# Minibinder variants against a Geodermatophilus YD repeat-containing protein

Target sequence: MWPASPPGPVRAGAHHDHRHGHPRAGDARAAALRTLDRRVGTRAVSDPGGLGGEVRYEWMAGGCWLVQHVDLRHGDEHDRGAECTGWDESSGELRSHSFGSRGELLEYTYRIEGDLLTTWFGGTDSPARFEGRSSADGTVNEGAWQWPGGGCASTMTRC

Starting 65-residue binder: PEVLYEIKGRFGSFPITVYILADGSELVVLDYKADNPATDDDEAFLKRLFGAPGVPFYVRRRRIN

The two are predicted to dock like this:
Amino acid sequence: MWPASPPGPVRAGAHHDHRHGHPRAGDARAAALRTLDRRVGTRAVSDPGGLGGEVRYEWMAGGCWLVQHVDLRHGDEHDRGAECTGWDESSGELRSHSFGSRGELLEYTYRIEGDLLTTWFGGTDSPARFEGRSSADGTVNEGAWQWPGGGCASTMTRC
Amino acid sequence: PEVLYEIKGRFGSFPITVYILADGSELVVLDYKADNPATDDDEAFLKRLFGAPGVPFYVRRRRIN
């Protein structure tokens, strides 16, 4: 929804511990999807510039898609939308589809490794990417978009 | 400037392509057909949607029929 701002890399502080079954074909998919479990829940979003609202993450029935519901306000703008993130067999990555309320459709790629969230606008070969980290207690997420010739730092703080 | 990457997407009924350029700017090309032309309001909305302070951002409309 916002190439200069990610659609809400808000991190939940609580871990969700999935017990592994025996390793087999598809273990990469299961592991990748488990990295999304920590995002589940509702997060208040704010920044010093007057952005406010919430994002809510929930699994779609079947466990194949993590849905982010976006309801953010800044000034007289009201941004609502949804993003669905799931496993993409052809790339071997988590891919998302972001749906804006005015009919926007954009694609991103996500990778979560410990505290590090990486989001590419497009595929992993995209020069436009976000990197963000959660604080030790999970209440602050800081990061920046980067692209050729520059970047745009952003910080998101949970209320 | 050299195009380094492109991302395909949509804006309403219009296919769009977002180009990331070597000089750090972004160009969005909005494709339209003669019977459904894009308007100045569509262009202004895309600039507001994708634009950011200090980042050069351009929108062009391209007729595809």
């Amino acid at each position: 929804m916002w190439p200069a701002s990610p659609p809400g890399p808000v991190r939940a502080g609580a871990h969700h511990d999935h017990r592994h079954g025996h390793p087999r074909a598809g273990d990469a998919r299961a592991a990748a999807l488990r990295t999304l479990d920590r995002r589940v829940g509702t997060r208040a979003v704010s920044d010093p510039g007057g952005l406010g609202g919430e994002v809510r993450y929930e699994w779609m029935a079947g466990g194949c898609w993590l849905v982010q519901h976006v309801d953010l306000r800044h000034g007289d703008e009201h941004d609502r939308g949804a993003e669905c993130t799931g496993w993409d067999e052809s790339s071997g990555e988590l891919r998302s589809h972001s749906f804006g309320s005015r009919g926007e459709l954009l694609e991103y790629t996500y990778r979560i490794e410990g505290d590090l969230l990486t989001t590419w606008f497009g595929g992993t070969d995209s020069p436009a990417r976000f990197e963000g980290r959660s604080s030790a207690d999970g209440t602050v997420n800081e990061g920046a978009w980067q692209w050729p010739g520059g970047g745009c730092a952003s910080t998101m703080t949970r209320c | 400037p050299e195009v380094l990457y492109e991302i395909k997407g949509r804006f309403g009924s219009f296919p769009i392509t977002v180009y990331i350029l070597a000089d750090g700017s972004e160009l969005v090309v909005l494709d339209y057909k003669a019977d459904n032309p894009a308007t100045d309001d569509d262009e202004a909305f895309l600039k507001r949607l994708f634009g950011a302070p200090g980042v050069p951002f351009y929108v062009r409309r391209r007729r595809i029929n």

The site on this YD repeat-containing protein comprised several strands and their adjoining loops. In the binder's first strand and following loop, Arg10 and Gly12 paired with the backbone of target Leu105 and Gly103. Binder side chains covered a hydrophobic surface formed by target Leu106, Phe121, Pro127, Trp147 and Pro148, while the binder's helix reached the charged target residues Glu77, Arg102 and Glu104.

All structures and outcomes here were predicted by computation, and none was measured. Each variant was made from and compared with the template, the best design up to that point. Residues belong to the binder unless assigned to the target.

## 1. F11R/I20V/L49I

F11R/I20V/L49I ranked far worse than the starting design and could not be placed reliably. Ile20, in the second strand, had rested against target Pro127 and Pro148, whereas Phe11 and Leu49 only grazed the target. The shorter valine may have covered the prolines less well, but the mutations were not separated.

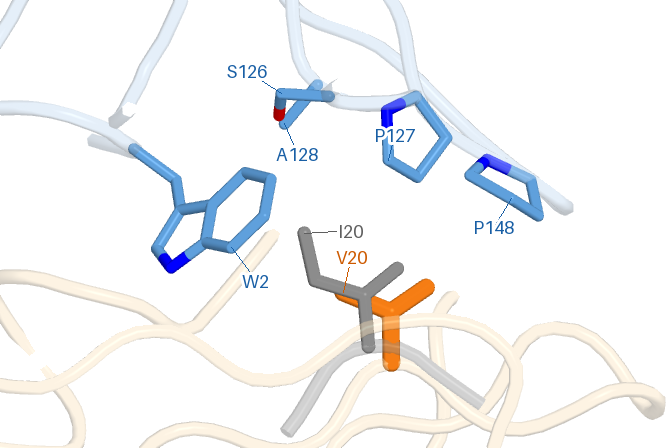
I20V near target Pro127 and Pro148, with the old side chain in gray, the new one in orange and target residues in blue. Throughout, dashed lines are the polar contacts of just the one model drawn; the text follows the consensus of the predictions, so the two can differ.

## 2. Y5F

With Y5F, predicted affinity decreased sharply. Tyr5, in the first strand, had lain along target Asp125, Ser126 and Pro127, hydrogen-bonding to target Asp125 and the backbone of target Gly123. Phenylalanine keeps the ring but lacks the hydroxyl, and the pose became uncertain, suggesting that hydrogen bonding helped anchor this strand.

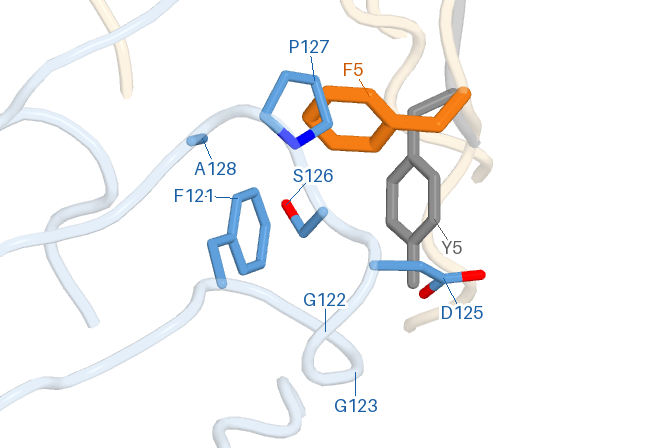
Y5F, overlaid on the template's pose, beside target Gly123, Asp125 and Pro127.

## 3. L4M

L4M weakened the modelled interaction. Leu4, in the first strand, had touched target Pro148, whereas methionine met target Pro127. Branched leucine may have fitted this spot better than the more flexible methionine.

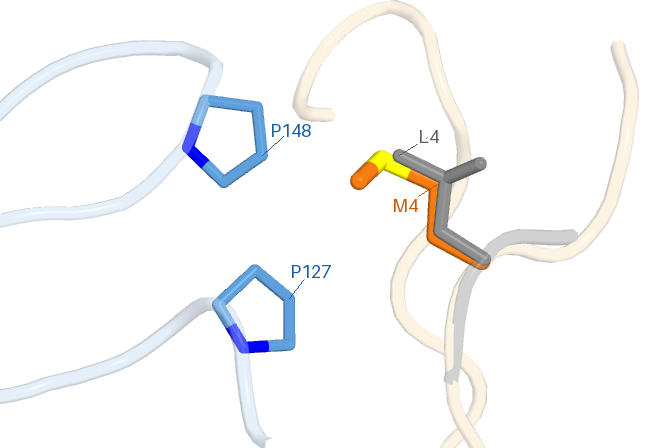
L4M with target Pro127 and Pro148.

## 4. Y5W/L49T/F50V

Y5W/L49T/F50V was expected to hurt greatly, and no dependable pose emerged. It removed the Tyr5 hydroxyl and shortened helix residues Leu49 and Phe50, the latter of which had covered target Leu106 and Phe121. Both polar and hydrophobic losses could have contributed.

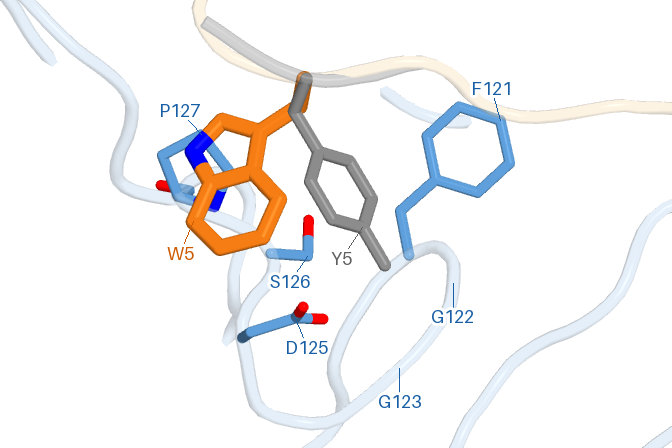
Y5W, overlaid on the template's pose, near target Gly123, Asp125 and Pro127.

## 5. R48N

Predicted affinity decreased with R48N. Arg48, on the helix, had formed a salt bridge with target Glu77, while the short, neutral asparagine made no lasting contact. That bridge apparently outweighed both relief from the like charge of target Arg102 and new packing of Phe11 against that arginine.

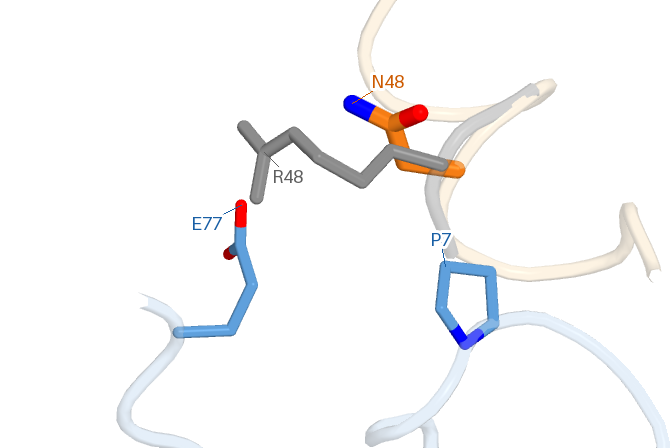
R48N with target Pro7 and Glu77.

## 6. G24K

G24K ranked far worse than the template. Gly24, in the third strand, had only brushed target Trp147 and Pro148, and the lysine variant had no well-defined placement. These sparse contacts did not explain the loss.

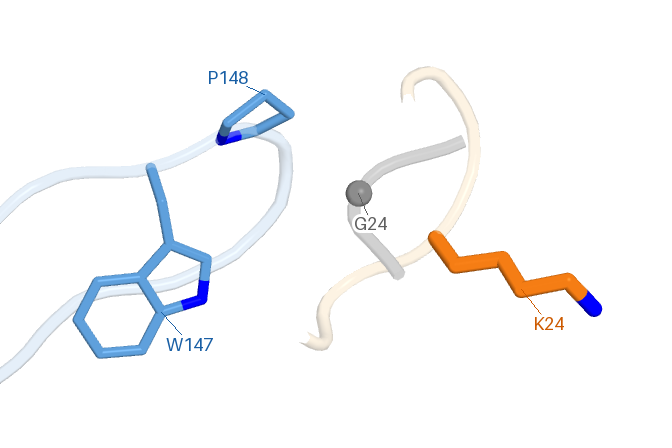
G24K beside target Trp147 and Pro148.

## 7. G9Y/R10G/L21V

G9Y/R10G/L21V made the modelled interaction much weaker and left the pose unresolved. Arg10 had both paired with and leaned on target Leu105; Gly9 and Leu21 were marginal to the interface. Glycine at position 10 may have loosened the pairing strand, or tyrosine at position 9 may have crowded it, but no mutation was tested alone.

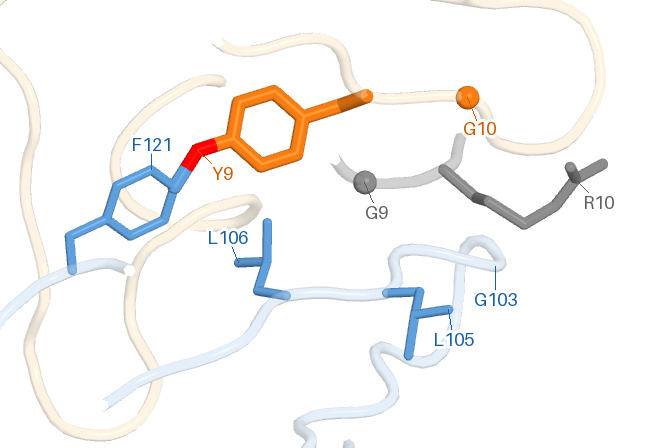
R10G and G9Y near target Gly103, Leu105 and Leu106.

## 8. I16V

I16V caused a large decrease in predicted affinity. Ile16, in the second strand, had scarcely reached target Leu106, yet removing a methylene group left no reliable pose. The interface offered little explanation, although packing within the binder might have suffered.

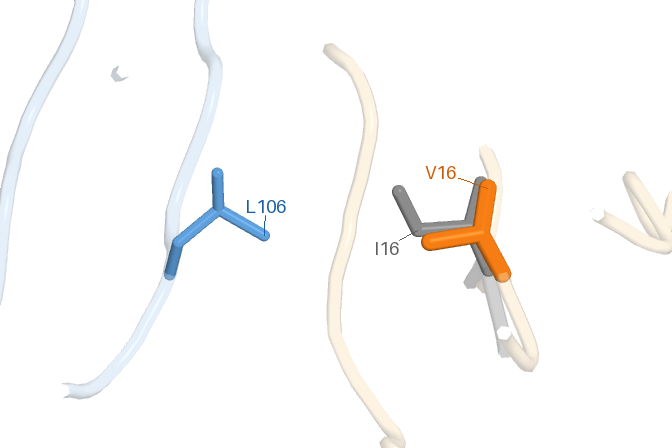
I16V, overlaid on the template's pose, with target Leu106.

## 9. F11L

F11L strengthened the modelled interaction and became the template. Phe11, at the end of the first strand, had skimmed target Arg102, Gly103 and Glu104, whereas leucine settled against target Glu104. The smaller aliphatic side chain probably fitted more easily beside the paired backbones.

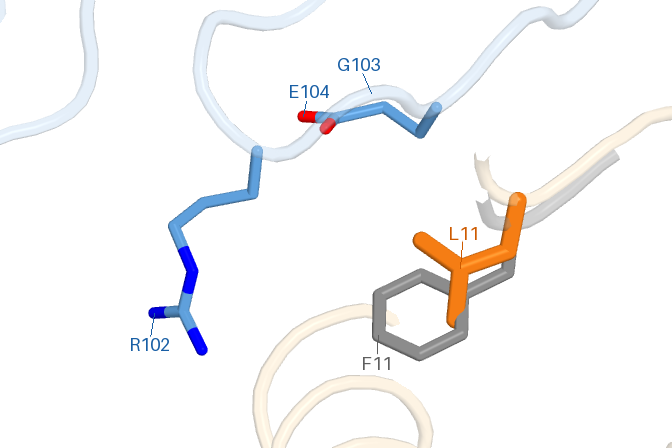
F11L with target Arg102, Gly103 and Glu104.

## 10. I7Q/E26V/A52V

I7Q/E26V/A52V ranked better, and all three mutations were carried forward. Ile7, in the first strand, had contacted target Phe121 and Gly122. Glutamine retained the phenylalanine contact, lay against target Glu107 and hydrogen-bonded to its backbone. Val26 in the third strand and Val52 in the loop after the helix both packed against target Trp147, which their predecessors had hardly reached; Val52 also met target Gly151.

Elsewhere, Asp41 and Asp42 gained salt bridges with target Arg102, and Tyr5 gained contact with target Gly122 but lost its hydrogen bond to target Asp125. Nonpolar cover for the indole and the new polar contacts could each have helped.

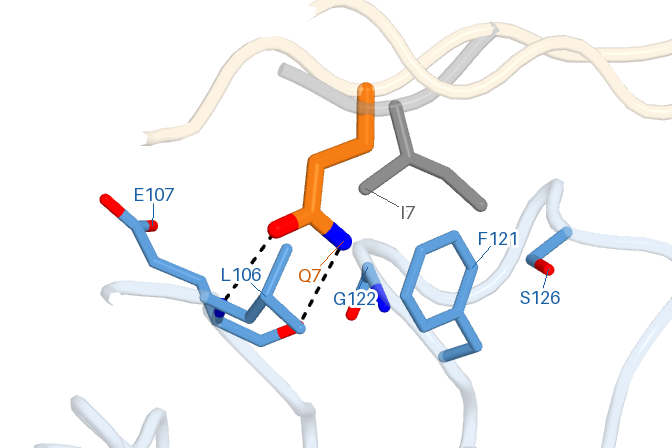
I7Q near target Glu107, Phe121 and Gly122.

## 11. G24Y

G24Y left predicted affinity essentially unchanged and was not retained. Tyrosine rested on target Pro148, which glycine had only grazed. This gain was perhaps offset by lost contacts of Leu11, Ile20 and Leu49 with target Glu104, Pro148 and Met1, respectively.

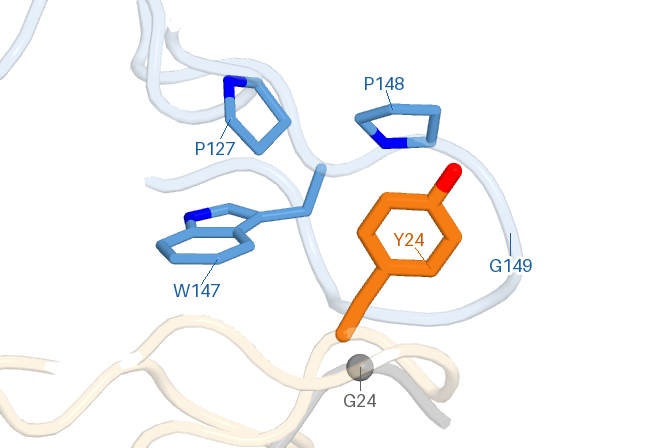
G24Y beside target Pro148 and Gly149.

## 12. Y5I/R10Y/D42H

The modelled interaction became much weaker with Y5I/R10Y/D42H. Tyr10 preserved the pairing and packing with target Leu105, but Ile5 touched only target Pro127, and His42 gave up the salt bridge with target Arg102. The hydrogen bonds from positions 5 and 7 to the target backbone also disappeared. Together these losses probably outweighed new backbone hydrogen bonds from Gly24 and Phe50 to target Trp147 and Trp2.

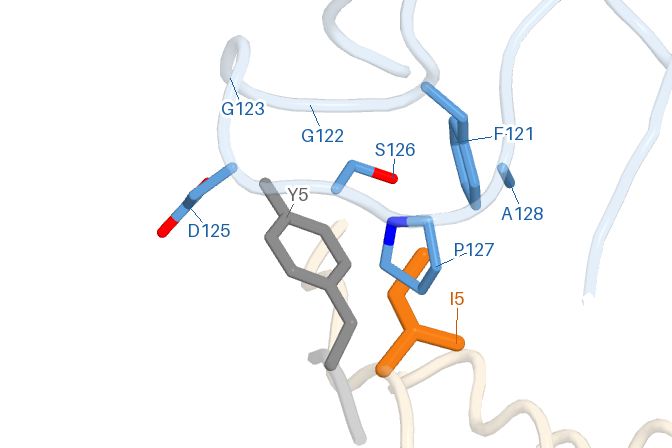
Y5I near target Gly123, Asp125 and Pro127.

## 13. Y5L/V18W/G51L

Y5L/V18W/G51L ranked far worse, with no trustworthy pose. Leucine could not reproduce the Tyr5 hydrogen bond to target Gly123, and tryptophan added bulk where Val18, in the second strand, had met target Phe121. Loop residue Gly51 had made no persistent contact. Any of the three changes could have contributed.

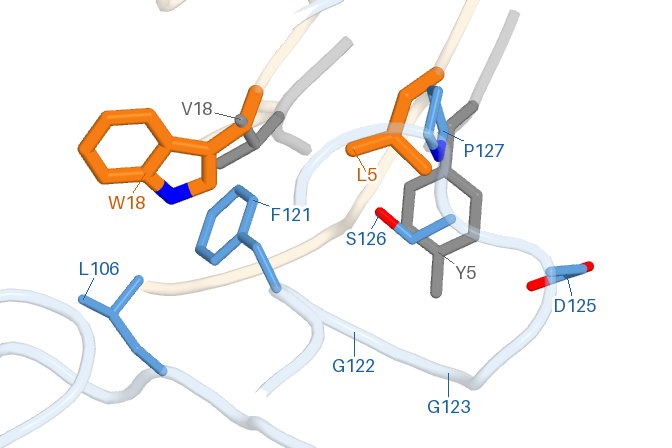
Y5L and V18W with target Phe121, Gly123 and Pro127.

## 14. Q7K

Q7K ranked about level with the template, which kept Gln7. Lysine exchanged the hydrogen bond to the backbone of target Glu107 for a salt bridge with its side chain, and packed against target Phe121 and Gly122. Proximity to positively charged target Arg95 and loss of the bridge between Asp41 and target Arg102 may have cancelled any benefit.

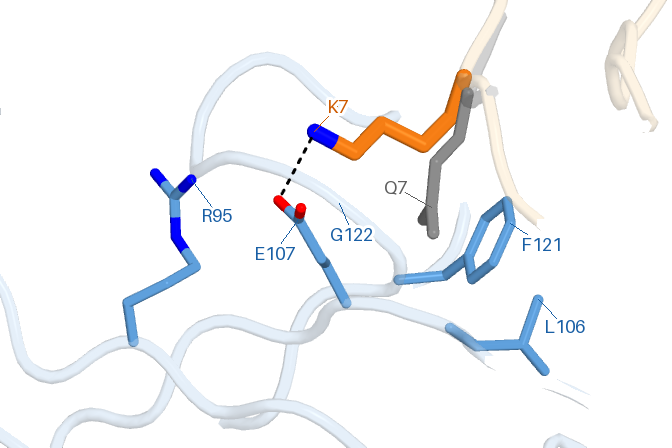
Q7K near target Arg95, Glu107 and Phe121.

## 15. V18Y

Predicted affinity fell steeply with V18Y. Both valine and tyrosine contacted target Phe121, so the contacts alone did not account for the result. The space may suit only a compact side chain.

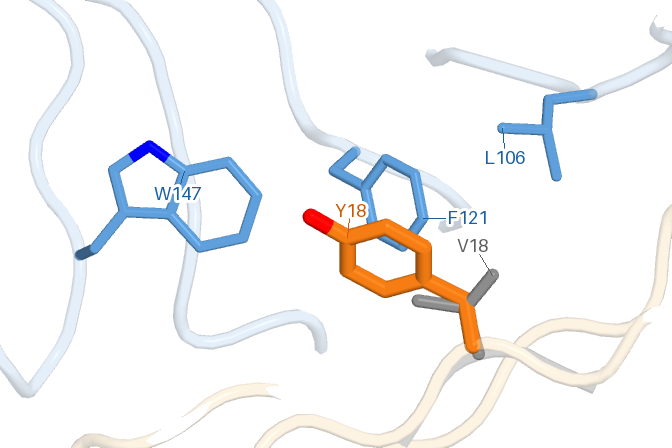
V18Y with target Leu106, Phe121 and Trp147.

## 16. Q7Y/L49F/V52Y

Q7Y/L49F/V52Y was expected to hurt substantially. Tyr7 kept a hydrogen bond to the backbone of target Glu107, but position 49 shifted from target Met1 and Glu104 to target Leu106, and Tyr52 held target Trp147 while losing target Gly151. Asp41 and Asp42 also lost their bridges to target Arg102, suggesting that the combined aromatic bulk displaced the helix.

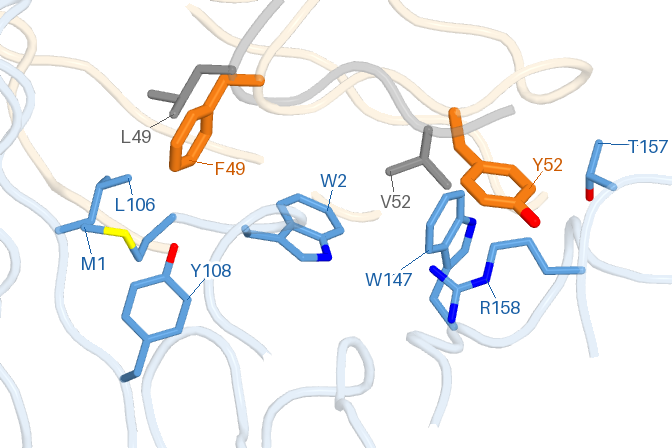
L49F and V52Y near target Met1, Leu106 and Trp147.

## 17. S25T

S25T made no appreciable difference to the modelled interaction and was not kept. Neither side chain at this third-strand position engaged the target consistently, although Leu49 and Val55 lost contact with target Glu104 and Gly150, respectively.

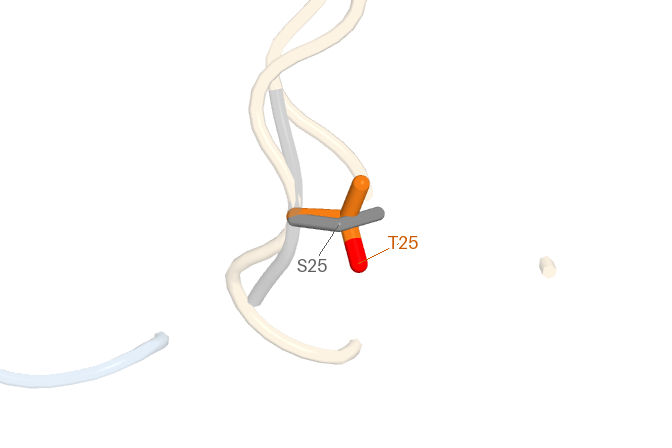
S25T, with no target residue close enough to be drawn.

## 18. G24K

On the current template, G24K increased predicted affinity and was carried forward. Lysine lay along target Pro148 and Gly149, which glycine had barely reached, and Pro53 gained a backbone hydrogen bond with target Gly151. No salt bridge appeared, so lysine's hydrocarbon stem probably mattered more than its charge. The same mutation had ranked far worse in variant 6, suggesting that it depended on mutations adopted since.

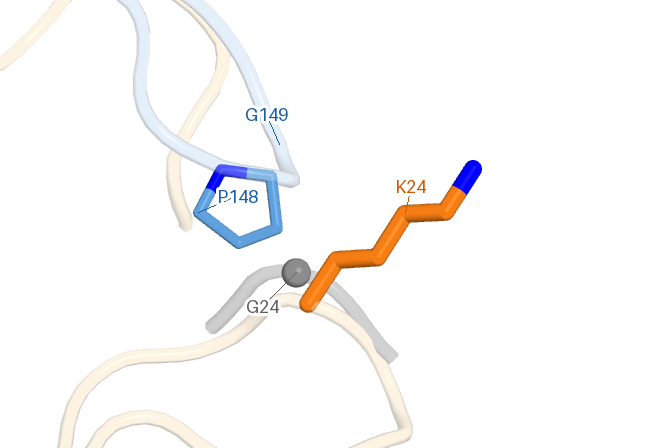
G24K with target Pro148 and Gly149.

## 19. F50N

F50N weakened the modelled interaction. Phe50 had sat against target Leu106, Phe121 and Trp147, whereas asparagine merely brushed target Trp2. The bridge from Arg48 to target Asp79 and the hydrogen bond from Pro53 to target Gly151 were also lost. A small polar amide was presumably a poor substitute for a ring in this hydrophobic patch.

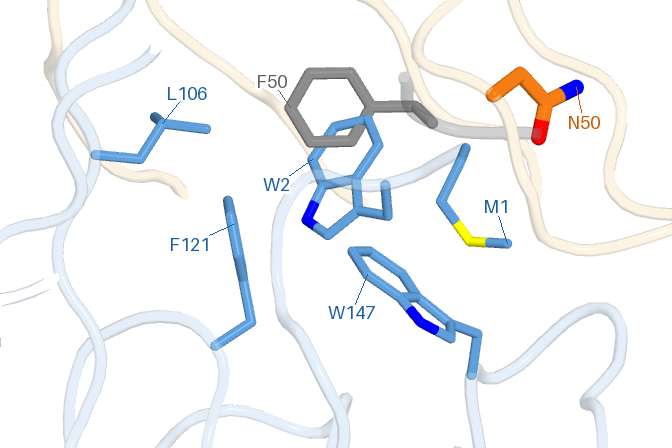
F50N near target Trp2, Leu106, Phe121 and Trp147.

## Final design and preferences of the site

Variant 18 was the best overall. It carried I7Q/F11L/G24K/E26V/A52V, ranked far better than the starting design and had a confidently predicted interface.

Final sequence: PEVLYEQKGRLGSFPITVYILADKSVLVVLDYKADNPATDDDEAFLKRLFGVPGVPFYVRRRRIN

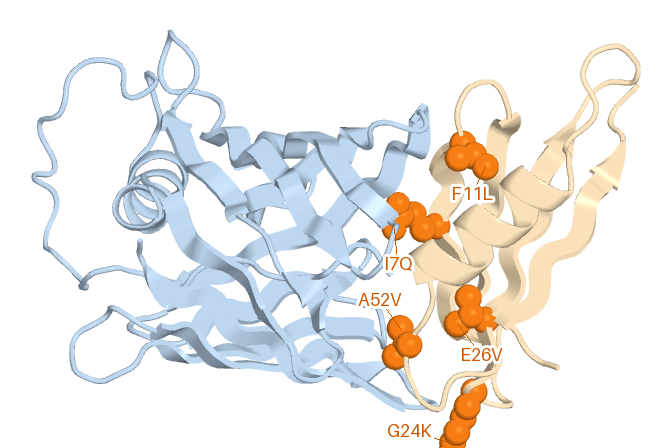
The whole final complex, with the target in pale blue, the binder in pale orange and side chains that differ from the start as orange spheres.

The predictions favored a first strand and loop paired with the backbone of target Leu105 and Gly103, with leucine at position 11. They also favored tyrosine at position 5, hydrogen-bonded to target Gly123, and glutamine or lysine at position 7, facing target Glu107.

Over the hydrophobic surface, the preferred design placed compact Val18, aliphatic Ile20 and aromatic Phe50. Val26 and Val52 covered target Trp147, although they were tested only together with Gln7. On the helix, the predictions favored complementary charges: Arg48 toward target Glu77 and Asp79, and Asp41 and Asp42 toward target Arg102. Lys24 was expected to help only with the other retained mutations present.

The predictions argued against removing the Tyr5 hydroxyl, replacing Leu4 with methionine, shortening Ile16, placing an aromatic ring at position 18, or giving up the charge of Arg48 or the ring of Phe50.